The target is a DUF1120 domain-containing protein from Pseudomonas.

Target sequence: MFKSKALLTMLTLASASSVFAAATADLRITGTVTPAACTPVFANGGVLDFGNIAAGSLKSTDYTSLPPREITYTITCNAPIAIATTWVDNRADSVGPDFVPNHDFGLGKQGAANIGAYTMAHIGSQTSADGSTVDLIIANTGSSVWANNSSGNMQVMRNTMVSYAPTGTLIPGAYTTYSGALTVPVVLNPMNTLDVTTQIDLDGLATMEVVYP

Starting binder sequence: SELARKVKAALAKKGTSLMSGKGEVLRRLAKSDKPVMTMAKNEKGEFLWVKIRRVGDKIEVHVKSDDDD

Here is the predicted structure of the unmutated complex.
Amino acid sequence: MFKSKALLTMLTLASASSVFAAATADLRITGTVTPAACTPVFANGGVLDFGNIAAGSLKSTDYTSLPPREITYTITCNAPIAIATTWVDNRADSVGPDFVPNHDFGLGKQGAANIGAYTMAHIGSQTSADGSTVDLIIANTGSSVWANNSSGNMQVMRNTMVSYAPTGTLIPGAYTTYSGALTVPVVLNPMNTLDVTTQIDLDGLATMEVVYP
Amino acid sequence: SELARKVKAALAKKGTSLMSGKGEVLRRLAKSDKPVMTMAKNEKGEFLWVKIRRVGDKIEVHVKSDDDD
């Protein structure tokens, strides 16, 4: 070391190597940006089965109303996300002329004969988000103007969307988990329009779509 | 309109009211005497099918849970 002033010069070069004085620590900033996504799931695998319907229970010349059934659903999001739901009727060509196409859905056909129709309504008293009561609100597809009704229930209509608002408001809230129920009233076409000597299978099919308002 | 009042009154006699789609129901009743099947609600909030038709100057309503024939 003290050899001596040259060693001091060498130590100065070693002191350049002595960048050991740099005490450092790394800070890592991580995270993942994930697209917004919500997944709807119906109870019972999305099957609402009215079971066996006795042909003798059908009215000959008028529509026969079945007891309405209910089905529950959940919509689970990857974050608090404002959503709405819309519907497509995959049996719309089987909605007979006495019905209103905007909110009546088809049950399929027996040959050329329409089997019947149904409607759906969201049940406000069975609707919640993140464990809290919410209000059902409705808008035309593509609109930002929401409304409610005095019953708190909301009929499913084509070209509309139904959303979930904080109680007493008309603006979609953002929630992680949505729970709801639909009532599904069914009518069957008059027996004299159908071939009841063969099996008739109700063949309704509708799709609930999650949209981001 | 007079038709809207008649339809509302006829539904009310059955303890029912329309939920939505009133405009389309009224347009069809104005243009034709053919029946219209639609959804109504009773005082308990239960959803019911109704058949509505115009017969002369009156509106007839049949609730599909009633006995008929």
């Amino acid at each position: 070391m003290f050899k001596s002033k040259a060693l001091l010069t060498m130590l100065t070069l070693a002191s350049a190597s002595s960048v050991f004085a740099a005490a450092t620590a790394d800070l890592r900033i991580t995270g993942t940006v994930t697209p917004a996504a919500c997944t709807p799931v119906f109870a019972n695998g999305g099957v609402l089965d009215f079971g066996n319907i006795a042909a003798g229970s059908l009215k000959s010349t008028d529509y026969t109303s079945l007891p309405p059934r209910e089905i529950t659903y959940t919509i689970t999001c990857n974050a608090p996300i404002a959503i709405a739901t819309t519907w497509v009727d995959n049996r719309a060509d089987s909605v007979g002329p006495d019905f209103v196409p905007n909110h009546d859905f088809g049950l399929g056909k027996q040959g050329a004969a329409n089997i019947g129709a149904y409607t759906m309504a969201h049940i406000g008293s069975q609707t919640s988000a993140d464990g809290s009561t919410v209000d059902l609100i409705i808008a035309n597809t593509g609109s930002s103007v929401w409304a409610n009704n005095s019953s708190g229930n909301m009929q499913v209509m084509r070209n509309t969307m139904v959303s979930y608002a904080p109680t007493g408001t008309l603006i979609p809230g953002a929630y992680t988990t949505y729970s709801g129920a639909l009532t599904v009233p069914v009518v069957l076409n008059p027996m004299n329009t159908l071939d009841v000597t063969t099996q008739i299978d109700l063949d309704g099919l509708a799709t609930m779509e999650v949209v981001y308002p | 309109s007079e038709l809207a009042r008649k339809v509302k009154a006829a539904l009310a006699k059955k303890g029912t009211s329309l939920m939505s789609g009133k405009g389309e129901v009224l347009r069809r009743l104005a243009k034709s005497d053919k029946p219209v099947m639609t959804m109504a609600k009773n005082e308990k909030g239960e959803f019911l099918w109704v058949k509505i038709r115009r017969v002369g100057d009156k509106i007839e309503v049949h609730v599909k849970s009633d006995d008929d024939d």

All structures and binding outcomes here are computed predictions, not measurements.

The first design is K64E. Binder loop residue K64 packs against target Y63 and forms a salt bridge with D62, but also sits near the positive K59. The mutant scores above the start and becomes the parent sequence. E64 makes a backbone hydrogen bond to target K59, as does binder D66. Relieving the repulsion with K59 may help, although the glutamate now faces a like charge in D62.

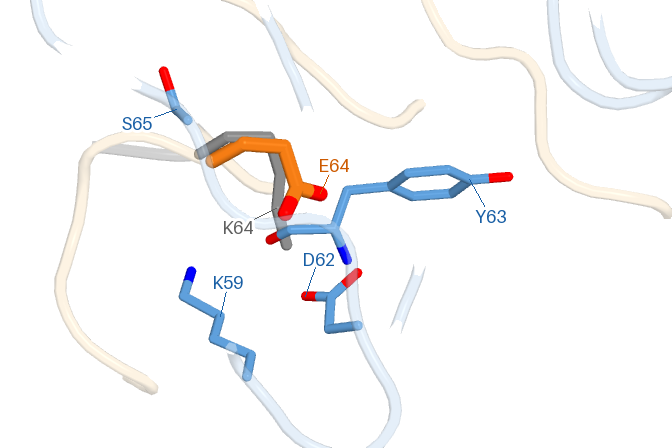
K64E near target K59, D62 and Y63, with the old side chain gray, the new one orange and target residues blue. Only one of the repeated predictions is pictured each time, with dashes for its possible hydrogen bonds; a bond that most other predictions lack is treated as absent in the text.

P35E changes a binder loop proline that only grazes target D98. Computed binding goes down sharply. The glutamate puts a negative charge beside D98, a likely source of repulsion, and the loop also loses proline's rigidity.

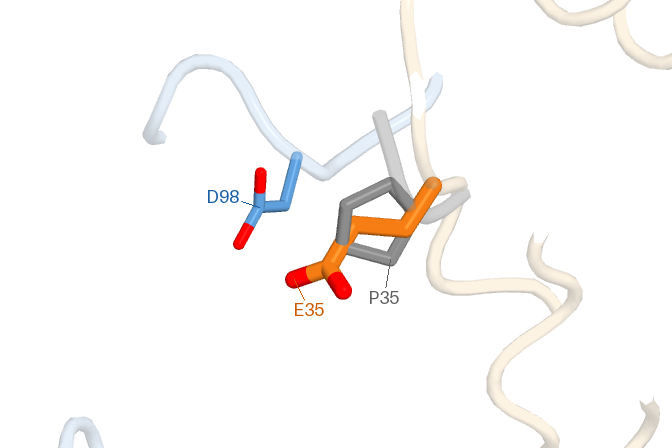
P35E beside target D98.

Next come S20H and R28M together. Binder S20, in a loop, lies against target M157, while R28, in the second helix, hydrogen bonds to the backbone of target P97 and F99. The modelled interaction gets stronger, and both mutations join the parent sequence. H20 hydrogen bonds to target N149 and packs against N149, M154 and M157, M28 rests on F99 and V100, and binder E24 gains a hydrogen bond to N102. Histidine's longer reach and methionine's fit to a hydrophobic patch could each contribute.

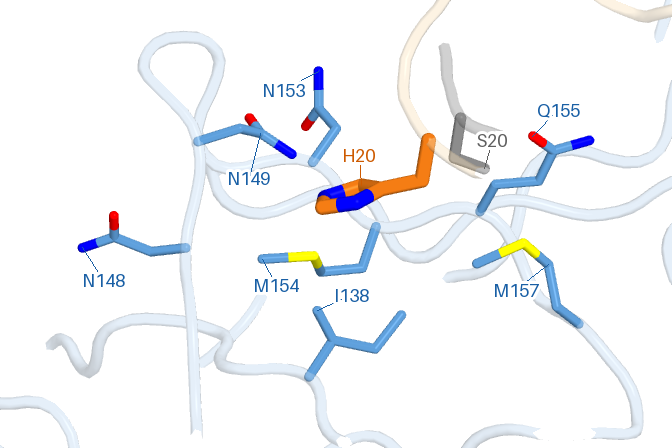
S20H among target N149, M154 and M157.

F47A is paired with E64M. Binder F47, on the second strand, packs against target A121, N153 and T183, and E64 sits near the negative D62. This design ranks better and is carried forward. A47 makes only light contact, while M64 packs on target Y63 with no charge to oppose either K59 or D62. The backbones of binder H20 and G21 also gain hydrogen bonds to target Q155. Removing the repulsion may help, as may resettling once the bulky ring is gone, but the two cannot be separated.

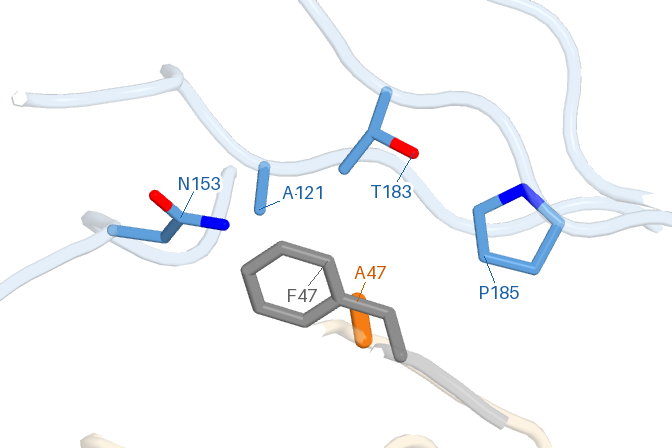
F47A facing target A121, N153, T183 and P185.

The next design combines E24V and T38L. In the binder's second helix, E24 packs along target V100, N102 and H103 and hydrogen bonds to the latter two; T38, on the first strand, brushes V100 and H103. It scores below the parent sequence. V24 keeps only V100, L38 adds little, and the backbone bonds to target Q155 disappear. Valine's inability to hydrogen bond with this polar loop is a plausible cause.

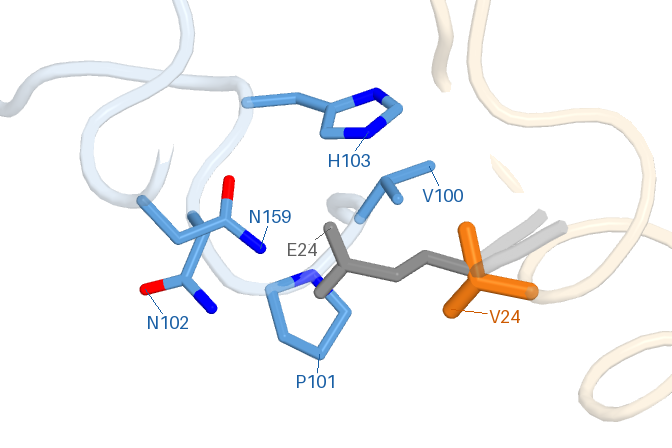
E24V beside target V100, N102 and H103.

M37Q comes with S65E. Binder M37, on the first strand, packs against target Y63, F99 and V187 and pairs its backbone with D98, whereas binder S65 just skims the target's own S65. The design ranks far worse. No reliable bound arrangement is predicted, so there are no new contacts to interpret. A polar amide may suit the hydrophobic site poorly, though the added charge could also matter.

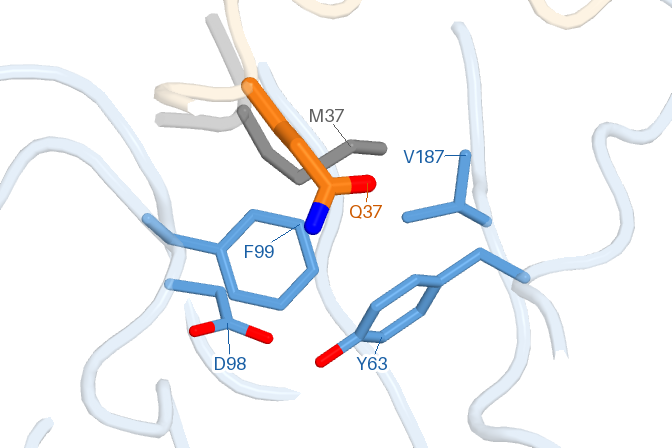
M37Q with target Y63, D98, F99 and V187.

K41Y replaces a lysine on the binder's first strand that has only marginal contact with target N149. The modelled interaction gets weaker. The tyrosine reaches toward target A121, N153 and T183 without packing firmly, and the hydrogen bonds to Q155 and N102 are lost. Its bulk may shift the binder while offering little in return.

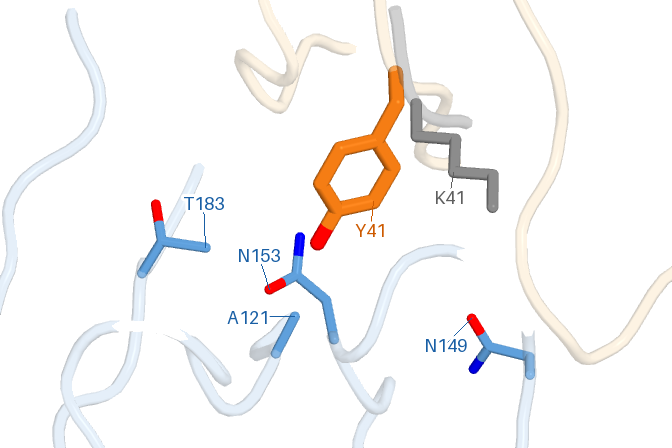
K41Y near target A121, N149, N153 and T183.

A47P alters the binder alanine that lightly touches target P68, A121, T183 and P185. Computed binding is about unchanged, so the alanine stays. Proline packs on target T183 and binder E24 picks up a hydrogen bond to N159, without apparent benefit.

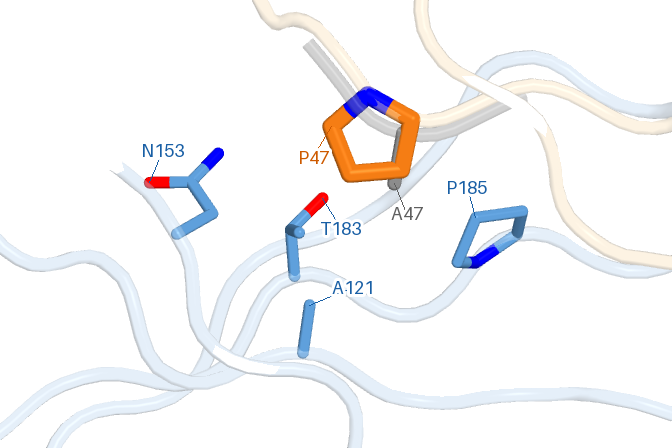
A47P near target A121, T183 and P185.

V36A and A47G trim two binder strand residues with faint contacts, V36 to target D98 and V100, and A47 around T183 and P185. The design scores level with the parent sequence and is not kept. Both sites remain peripheral, and binder G21 trades its hydrogen bond to target Q155 for one to H103. Neither side chain appears to carry much of the interface.

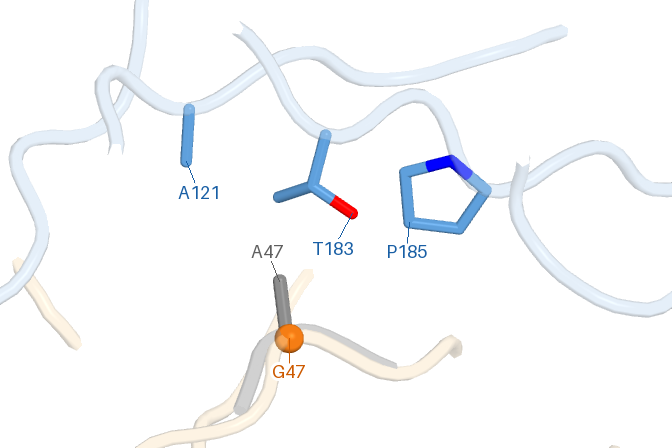
A47G near target A121, T183 and P185.

G21F and S65A both change binder loops. G21 hydrogen bonds through its backbone to target Q155, and S65 has little contact. The modelled interaction gets much weaker. The binder sits in a different pose, with F21 on target M157 and A65 grazing P68. The original loop arrangement may need glycine's small size or flexibility, though G21F is not tested alone.

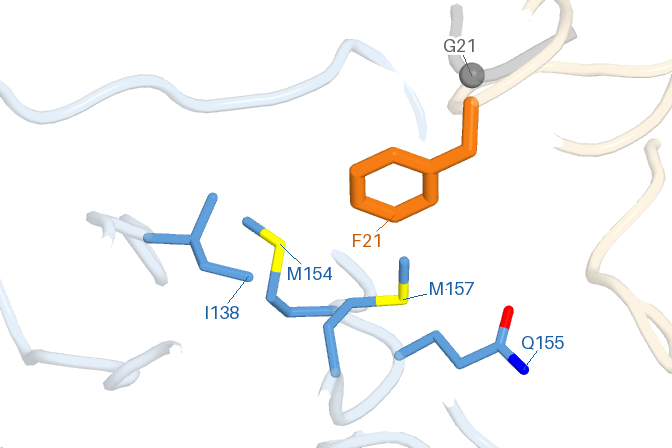
G21F near target M154, Q155 and M157, with the old binder laid onto the new pose.

H20N is combined with K51F. Binder H20 packs against target I138, N149 and M154 and makes a backbone bond to Q155; K51, on the second strand, forms a salt bridge with target D62. This pair scores far below the parent sequence. The pose changes, leaving N20 on target N149 and F51 on Y63 and V187. The new aromatic packing seems not to make up for losing the salt bridge and most of histidine's contacts.

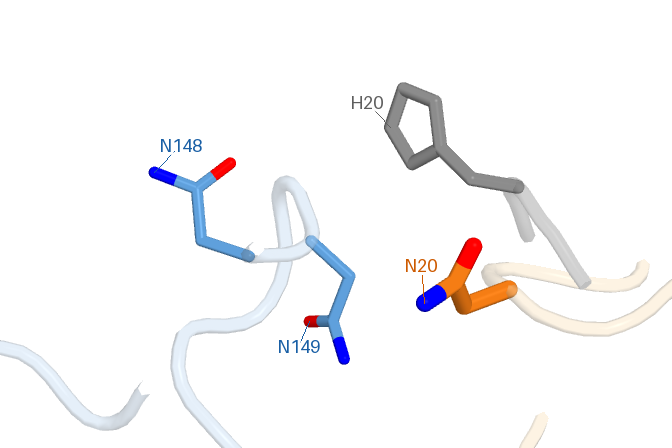
H20N near target N148 and N149, with the old binder laid onto the new pose.

M19L swaps a binder loop methionine lying along target N153, M154 and Q155. The design ranks about the same, and methionine is retained. Leucine packs only on Q155, and binder G21 loses its bond to that residue, which suggests these contacts have some slack.

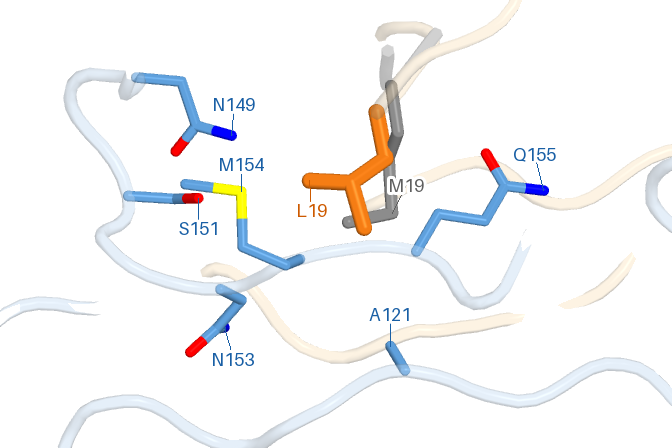
M19L beside target N153, M154 and Q155.

E24Q and K51H neutralize two binder residues: E24, which hydrogen bonds to target N102 and H103, and K51, the partner of target D62. Computed binding goes down steeply. Q24 still bonds to N102 but loses H103, and H51 scarcely reaches D62. Both designs that replace K51 fare much worse, pointing to the salt bridge, although each carries a second mutation.

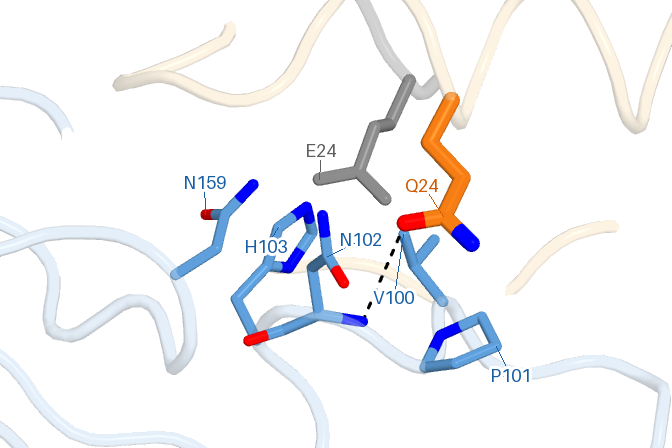
E24Q beside target V100, P101, N102 and H103.

M37F with S65T changes the binder methionine against target Y63, D98, F99 and V187, plus the loop serine at the edge of the interface. The result ranks worse. F37 keeps the backbone pairing with D98 and most of the packing but loses V187, while T65 stays marginal. A rigid ring may fit this site less well than a flexible methionine.

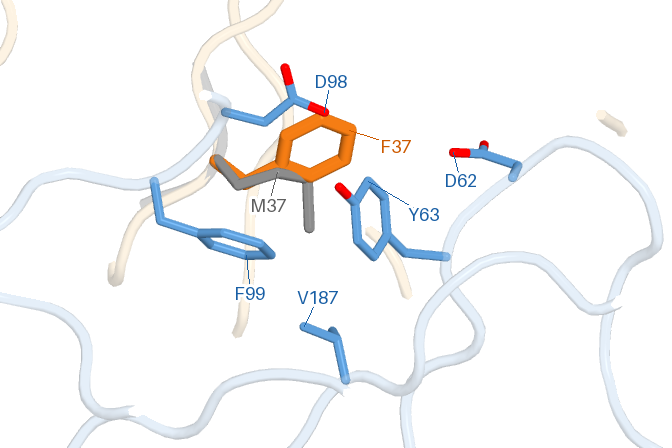
M37F among target Y63, D98, F99 and V187.

M28W is tried with T38V. Binder M28 rests on target F99 and V100, and T38 lightly touches V100 and H103. The modelled interaction holds roughly steady, and the parent sequence stays. W28 packs on target D98 and F99, V38 remains peripheral, and binder K34 gains a salt bridge to D98 while E24 loses N102. These gains and losses may cancel.

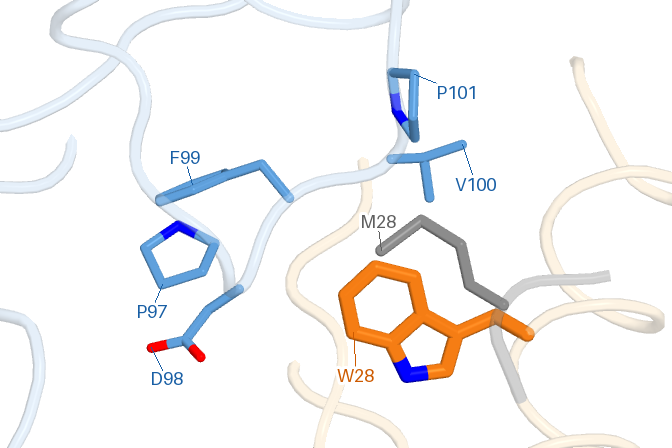
M28W near target D98, F99 and V100.

E24F and D67T replace the binder glutamate bonded to target N102 and H103 and a tail aspartate with no lasting target contact. Computed binding goes down. F24 packs on V100 and N102 but makes neither hydrogen bond, and T67 stays clear of the target, so position 24 is the likelier cause. Every replacement tried there loses the bond to H103.

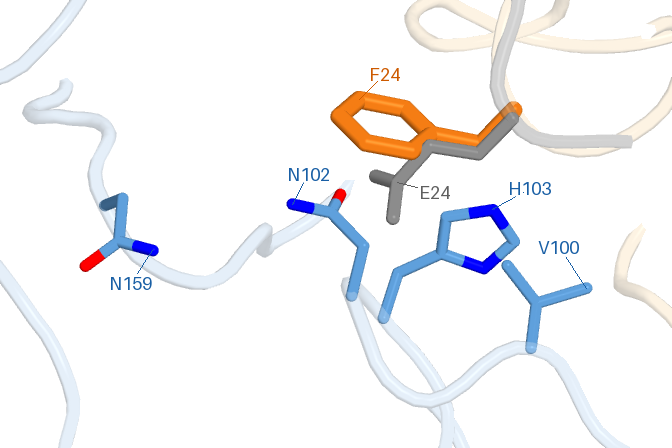
E24F beside target V100, N102 and H103.

The best design overall carries S20H, R28M, F47A and K64M relative to the start. It ranks far better than the starting binder, and its interface is predicted with confidence.

Final binder sequence: SELARKVKAALAKKGTSLMHGKGEVLRMLAKSDKPVMTMAKNEKGEALWVKIRRVGDKIEVHVMSDDDD

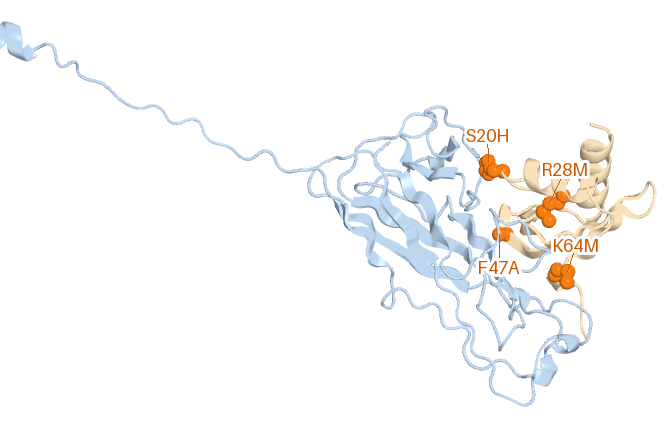
The final complex, with the target pale blue, the binder pale orange and side chains that differ from the start as orange spheres.

For this target, the predictions favor a hydrophobic center on the binder's strands. M37 covers target Y63, F99 and V187 and pairs with the D98 backbone, while M39 packs on T119, M120 and A121. W49 lies against F99, Y118 and V187 and hydrogen bonds to the P185 backbone. Neither M39 nor W49 is mutated here, so their importance is inferred from contacts alone.

Around that center, the favored binder has lysine at 51 for target D62, glutamate at 24 for N102 and H103, and histidine at 20 followed by glycine at 21 along the M154 and Q155 loop. Hydrophobic side chains suit position 28, over target F99 and V100, and position 64, against Y63, while 47 can be small. The predictions disfavor a negative charge at 35 beside target D98 and tyrosine at 41. On the less certain evidence of paired mutations, they also disfavor bulk at 21, a polar or aromatic residue at 37, and removing the charge at 24 or 51.